Editing a nanobody against a ParE-like toxin

The starting design was a 126-residue nanobody modelled against a ParE-like toxin domain protein from a bacterial type II toxin-antitoxin system. It sat along a target helix rich in lysine and arginine, touching it with its CDR loops and part of its framework.

Target sequence: MTNGERKRYQIFMAPSAHRKYKKFDPRLQSKVKWEARKLSEEPYRYEELKGHLKGIRSYHFGYENIEYRIAYRIVEDKNRIEIVLVKTRRNFYQTLRRILR

Starting nanobody: EVQLLESGGGLVQPGGSLRLSCAASGFTLSSYDMSWVRQAPGKGPEWVSGIDWRTGSTYYADSVQGRFTISRDNSKNTLYLQMNSLRAEDTAVYYCARFPDTDYIPLNFDPDFDSRGQGTLVTVSS

This is the structural model for those sequences.
Amino acid sequence: MTNGERKRYQIFMAPSAHRKYKKFDPRLQSKVKWEARKLSEEPYRYEELKGHLKGIRSYHFGYENIEYRIAYRIVEDKNRIEIVLVKTRRNFYQTLRRILR
Amino acid sequence: EVQLLESGGGLVQPGGSLRLSCAASGFTLSSYDMSWVRQAPGKGPEWVSGIDWRTGSTYYADSVQGRFTISRDNSKNTLYLQMNSLRAEDTAVYYCARFPDTDYIPLNFDPDFDSRGQGTLVTVSS
């Protein structure tokens, strides 16, 4: 249900995230695509990470009993979210720290 | 030219059912991600349901999960929305909408669907 006028965001994947996405099987690609569309409707709803990852948010969803996570940032002046990582929860933060240093 | 023609709306009592149809012309429906979007009076657009062109997987907003079913009939180039257990808050104009064909940025869910129809009104009232 929409709460009046909500700011709507375009979705961009960083090149490294897109390369990983393209290697997912078609059903997982579909799931990620549609979860990202849902995420973009309320991008501030999900947990902001702390410390040196401040400004990055984490969204999670299940697929075939495996937890996947989407790390993203909100770029207000460009009206978009930028997905920087999509992978399983294993080593998610370690990978994210490496990408963003 | 691309056209989307919605039909099947009407007045129905709470708890009732309706099936909406969207006849597509000018493109092959099964080659595009498609959605149903609704707009209640005085509200902004709300995504309701989507179907993935490649896999046929279906997706739903939390508010309609378990009550609505999106489907398509490729031989008729037609998209459907079966709506069961209707509630007053489902009252809206319903549109079918086509997502643009994209490569690098696979998702542009923001209201810039590249095509939508004129809509069909669904009123759920006692």

Numbering runs sequentially along each chain and follows no antibody scheme. The binder's D33, W47, D52, Y59 and F99 surrounded the target's W34, while its D33, D52 and D62 paired with positive charges on the same helix. All structures were computed, as was every verdict on binding; nothing was measured. Each step edited the best binder so far, called the reference.

Step 1 was D52->I in CDR2. The aspartate had hydrogen-bonded to the target's S30 and W34 and formed a salt bridge with K33. With isoleucine in place, the binder was predicted to bind worse. No reliable pose emerged, probably because a hydrocarbon side chain can supply neither kind of polar interaction.

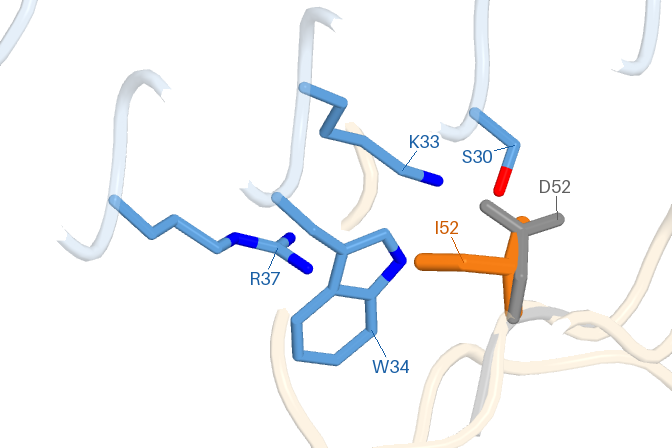
D52->I on the earlier pose, with the old side chain gray, the new one orange, and target S30, K33, W34 and R37 blue. Here and below, any dashes link polar atoms that lie close in one sampled model; the text follows the consensus of the predictions, so the two can differ.

Step 2, D52->W, replaced the same aspartate with a large aromatic. Here the edit lowered predicted binding, and the binder's placement became uncertain. Tryptophan can donate a hydrogen bond, but it has no charge to offer the target's K33 and may have been too bulky.

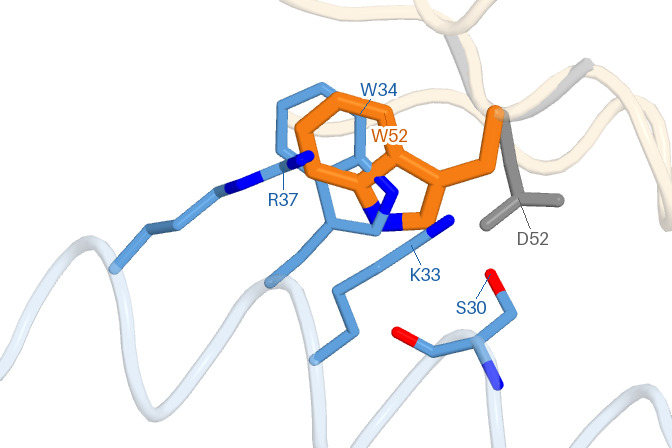
D52->W on the earlier pose, beside target S30, K33, W34 and R37.

Step 3 was M34->G in CDR1, where the methionine only grazed the target's W34. The model suggested much lower affinity and gave no dependable pose. So faint a contact hardly explains that. This position usually points into a nanobody's core, so glycine may have left the loop unsupported.

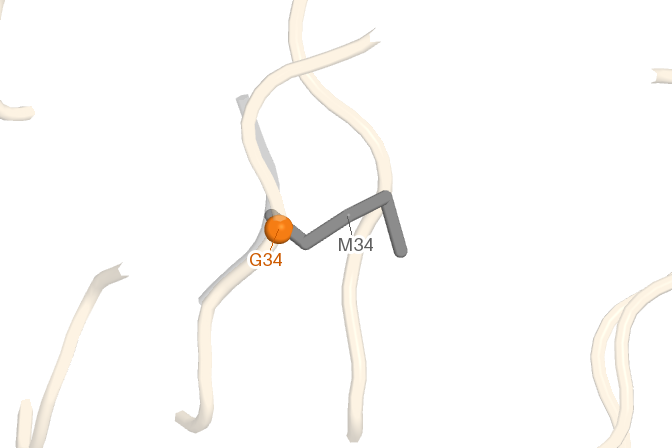
The binder's M34->G, laid onto the earlier pose.

Step 4, Y104->F, removed a hydroxyl from a CDR3 residue that had no lasting contact with the target. The prediction was about level with the reference, and the tyrosine stayed. Phenylalanine brushed the target's K33, and the binder's S57 gained a hydrogen bond to target R27. The hydroxyl apparently mattered little.

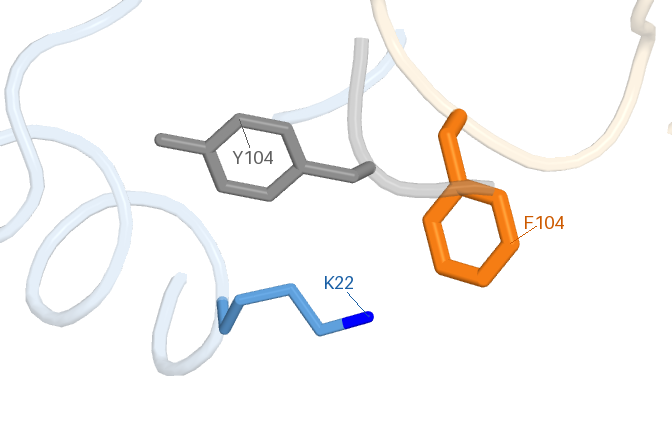
Y104->F near target K22, with the old binder laid onto the new pose.

Step 5, D52->F, returned to the aspartate that engaged the target's S30, K33 and W34. The expected effect on affinity was detrimental, with no convincing pose. Isoleucine, tryptophan and phenylalanine had all fallen short, suggesting that hydrophobic bulk could not replace a small acid here.

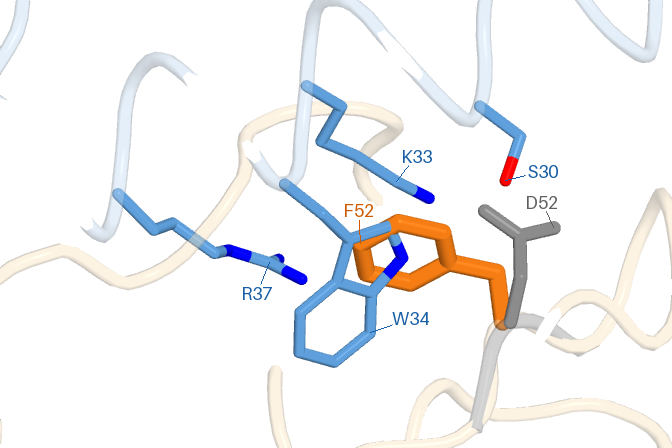
D52->F on the earlier pose, among target S30, K33, W34 and R37.

Step 6 was D33->E. This CDR1 aspartate formed salt bridges with the target's K33 and R37 and rested against W34. The edit rendered the binder weaker in the prediction, and it could not be placed with confidence. Since glutamate keeps the charge, its extra methylene probably put the carboxylate out of position.

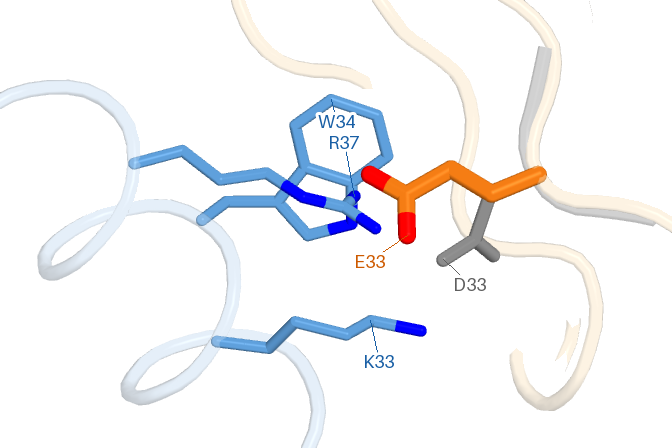
D33->E on the earlier pose, with target K33, W34 and R37.

Step 7 was F99->H in CDR3, where phenylalanine lay against the target's W34 and R37. With histidine, the binder was predicted to bind better, and it became the reference. H99 kept only the R37 contact, and the binder's D33 now also packed against that arginine. A smaller, polar ring may sit more comfortably beside a salt bridge.

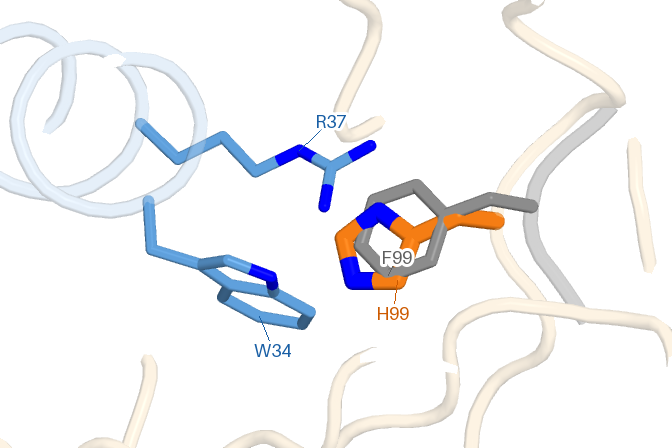
F99->H beside target W34 and R37.

Step 8, H99->E, exchanged the ring touching target R37 for an acid. Here computed binding fell sharply, leaving no trustworthy pose. An opposite charge looks attractive beside arginine, but the binder's D33 already supplied one. Glutamate may have crowded like charges together while giving up the flat surface that histidine and phenylalanine share.

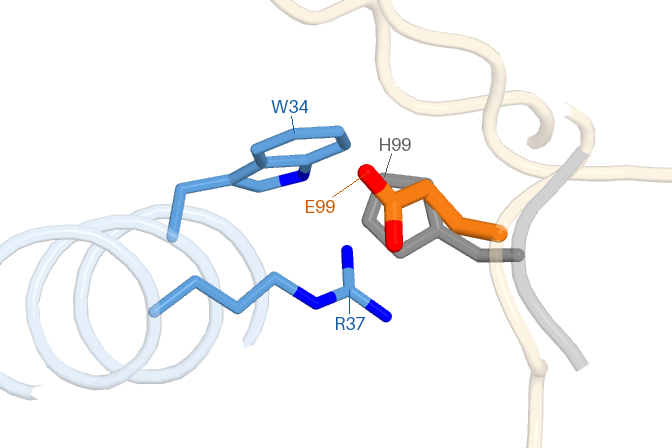
H99->E on the earlier pose, with target W34 and R37.

Step 9 combined S57->D and Y59->M in CDR2. The serine had skimmed the target's S30, while the tyrosine hydrogen-bonded to S30 and lay against K31 and W34. The model suggested lower affinity than before. D57 formed a salt bridge with target R27, and M59 kept the packing but lost the hydrogen bond. That loss may have outweighed the gain, though neither edit was tested alone.

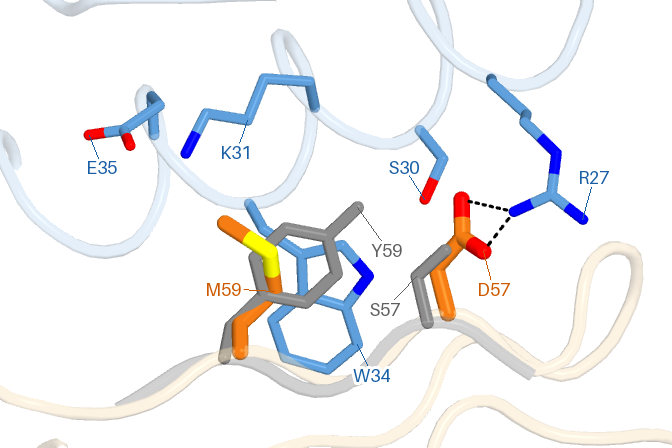
S57->D and Y59->M with target R27, S30, K31, W34 and E35.

Step 10 paired L107->G with D110->L in CDR3. L107 had touched the target's I11 and shared a backbone hydrogen bond with it, while D110 had no regular partner. The pair was a predicted improvement on the reference and was carried forward.

G107 now bonded backbone to backbone with target M13. L110 did the same with target I11 and nestled against I11, K33 and R37, while the binder's F109 gained packing with target F12, M13 and Y21. The loop seems to have settled along the target's strand, with leucine covering the isoleucine and the greasy stems of the basic side chains. The credit cannot be divided between the edits.

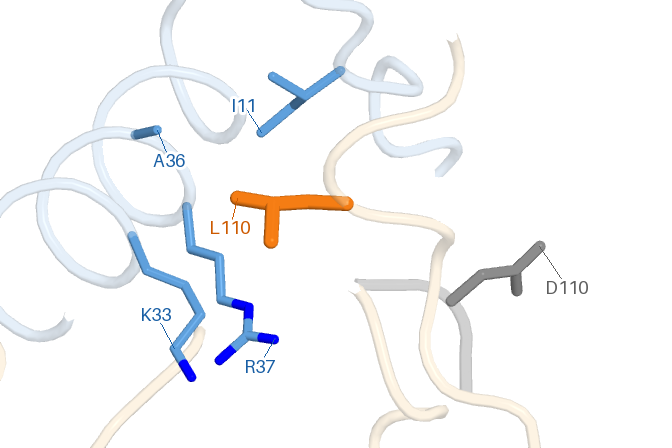
D110->L among target I11, K33, A36 and R37, with the old binder laid onto the new pose.

Step 11 combined G107->A and F109->Y. The glycine had its backbone bond to target M13, while the phenylalanine had one to target I11 and touched I11, F12, M13, H18 and Y21. The expected effect on affinity was unfavorable. The backbone bonds survived and A107 touched target H18, but Y109 traded its packing for contact and a hydrogen bond with target R37. Binder I105 picked up target Y21 and K33, and binder R54 lost its bond to target Q29. The hydroxyl may have drawn the ring off a largely hydrophobic patch, although alanine could share the blame.

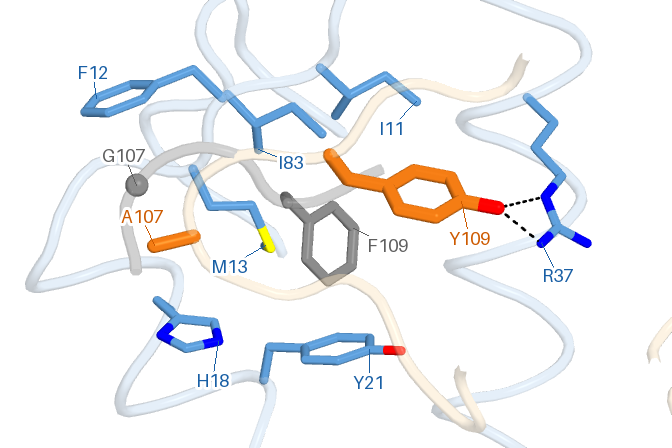
G107->A and F109->Y with target I11, F12, M13, H18, Y21 and R37.

Step 12 was F113->E, at a CDR3 residue that lightly touched the target's R8. It rendered the binder less potent in the model. Glutamate found no stable partner and the pose shifted: binder W47 and F109 met target R37, while binder D33 lost its salt bridge to it. The phenylalanine may have been bracing the loop from within.

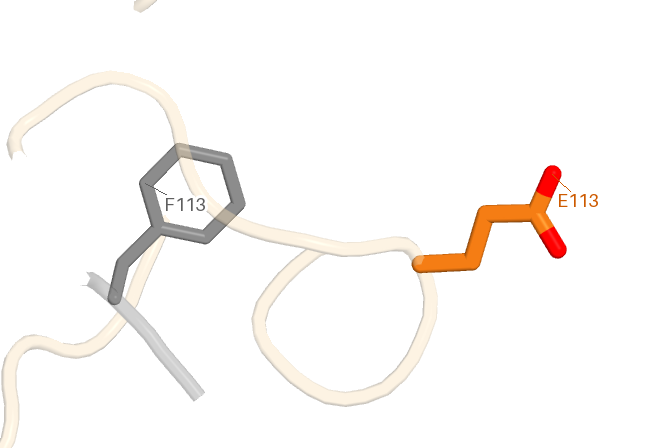
F113->E, with the old binder laid onto the new pose.

Step 13, N108->G, removed a side chain that rested on the target's F12. With glycine there, the binder was predicted to bind better and became the reference. G108 bonded backbone to backbone with target M13. Binder Y104 and I105 gained backbone hydrogen bonds to target H18, and I105 packed against M13, though binder F109 let go of target I11 and M13. Glycine's flexibility probably let the loop fit more closely against the strand and neighboring helix.

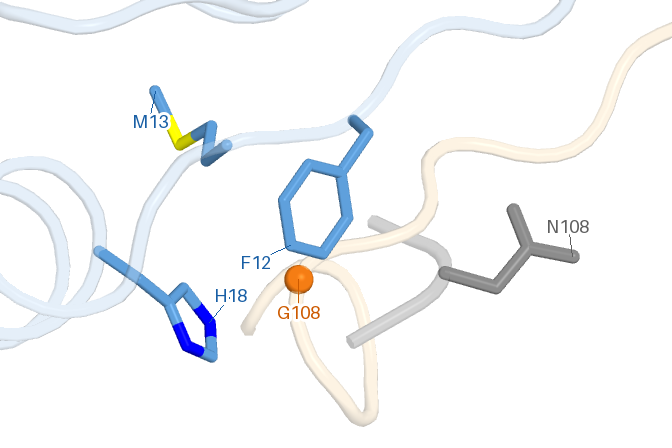
N108->G near target F12, M13 and H18, with the old binder laid onto the new pose.

Step 14 was R54->Y in CDR2, where arginine leaned on the target's P26 and hydrogen-bonded to Q29. Here predicted binding dropped steeply. Tyrosine kept the proline contact without the hydrogen bond. Despite some new packing elsewhere, binder D52 and T55 lost packing against target S30 and P26, respectively, and binder Y104 lost its bond to target H18. A rigid ring probably could not reproduce arginine's flexible polar reach.

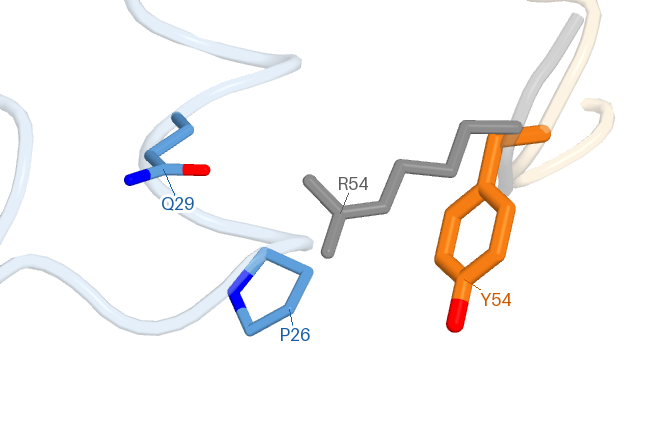
R54->Y beside target P26 and Q29.

Step 15 was Y59->L. The tyrosine had hydrogen-bonded to the target's S30 and the backbone of K31, and lay against K31 and W34. The model suggested far lower affinity. Leucine touched target W34, E35 and K38 without those bonds, and binder R54 came away from target P26 and Q29. Together with the pair that included methionine, this suggests that the site favors a ring tipped with a hydroxyl.

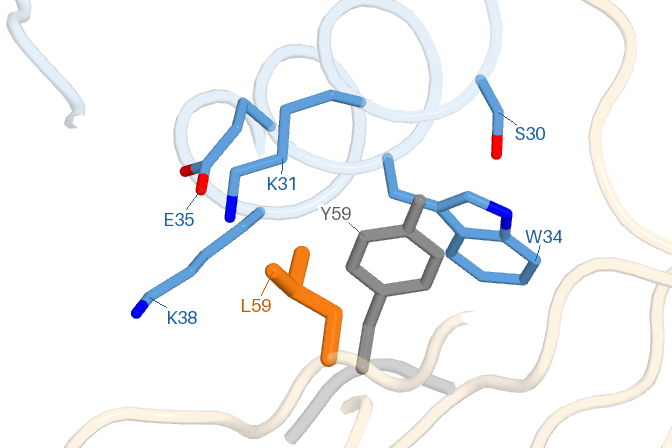
Y59->L with target S30, K31, W34, E35 and K38.

Step 16, G107->E, added a side chain where glycine made only glancing contact with the target's F12 and H18. It was a predicted regression from the reference. Glutamate gained nothing locally, while binder Y104 lost its bond to target H18 and some CDR2 packing disappeared. The loop's shape may depend on glycine, which would also fit the pair that included alanine.

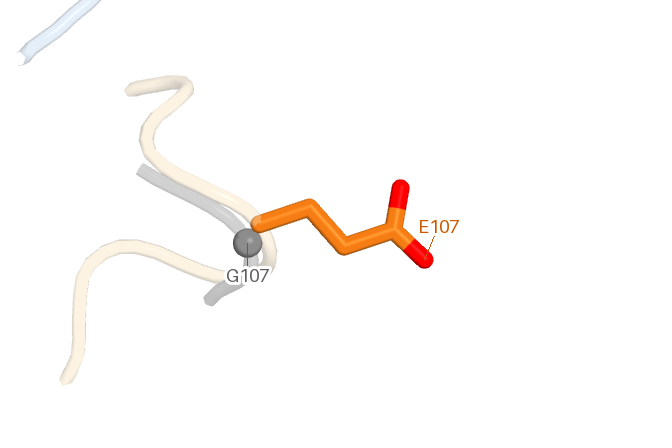
The binder's G107->E in close-up.

Step 17, M34->Y, enlarged the binder methionine that grazed the target's W34. The expected effect on affinity was strongly detrimental. Tyrosine made the same faint contact, and binder W47 lost a backbone hydrogen bond to target E41, which seems too little to explain the drop. With glycine also faring badly, disturbed packing inside the nanobody is a reasonable guess.

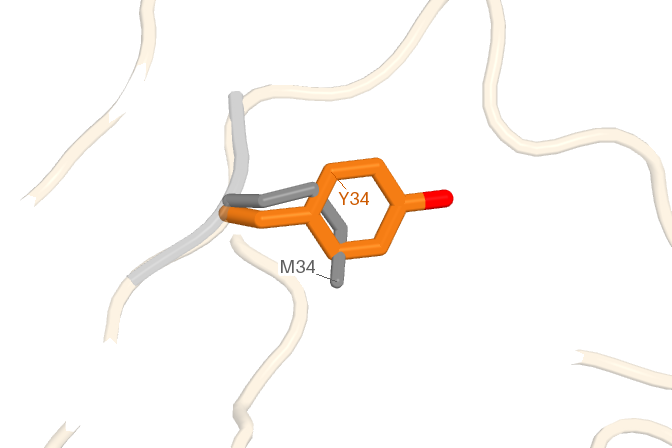
The binder's M34->Y in close-up.

Step 18 was D112->I, at a CDR3 aspartate that formed a salt bridge with the target's R8. The edit left the binder weaker in the prediction. Isoleucine made no consistent contact and the pose moved. Binder F109 regained target I11, but Y104 and I105 lost their bonds to target H18, and I105 left target M13. The salt bridge had probably helped hold the loop in position.

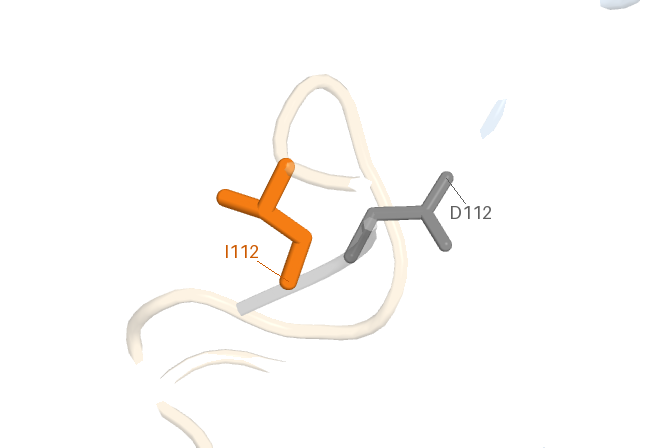
D112->I, with the old binder laid onto the new pose.

The best design overall came from step 13 and carried F99->H, L107->G, N108->G and D110->L. It was predicted to bind far better than the start, with a confidently modelled interface.

Final nanobody: EVQLLESGGGLVQPGGSLRLSCAASGFTLSSYDMSWVRQAPGKGPEWVSGIDWRTGSTYYADSVQGRFTISRDNSKNTLYLQMNSLRAEDTAVYYCARHPDTDYIPGGFLPDFDSRGQGTLVTVSS

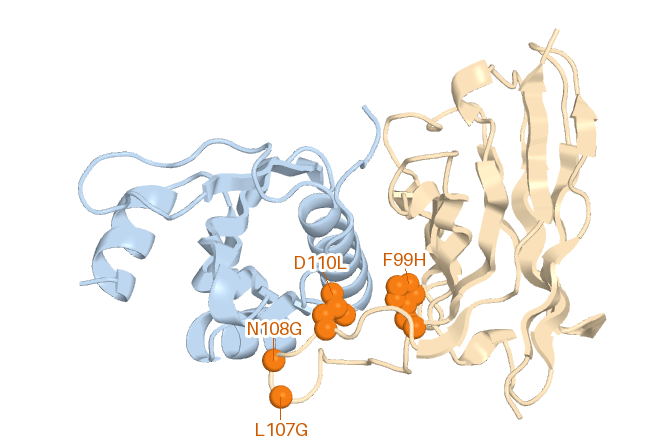
The whole final complex, with the target pale blue, the binder pale orange, and side chains that differ from the start as orange spheres.

The predictions favor a binder that holds both the target's basic helix and its nearby strand. At the helix, they favor short acids at binder positions 33 and 52, facing target K33, W34 and R37, along with arginine at 54 to reach target Q29, tyrosine at 59 for target S30 and K31, and histidine at 99 against target R37. At the strand, they favor glycines at binder positions 107 and 108, phenylalanine at 109 and leucine at 110, a combination that offers backbone hydrogen bonds and hydrophobic packing to target I11 through M13. Aspartate at binder position 112 adds a salt bridge to target R8.

On the binder, the predictions argue against hydrophobic replacements for D52 or D112, a longer acid at 33, and glutamate at 99, 107 or 113, however positive the target looks. They also favor keeping M34 and F113, which scarcely met the target but may support the loops that did.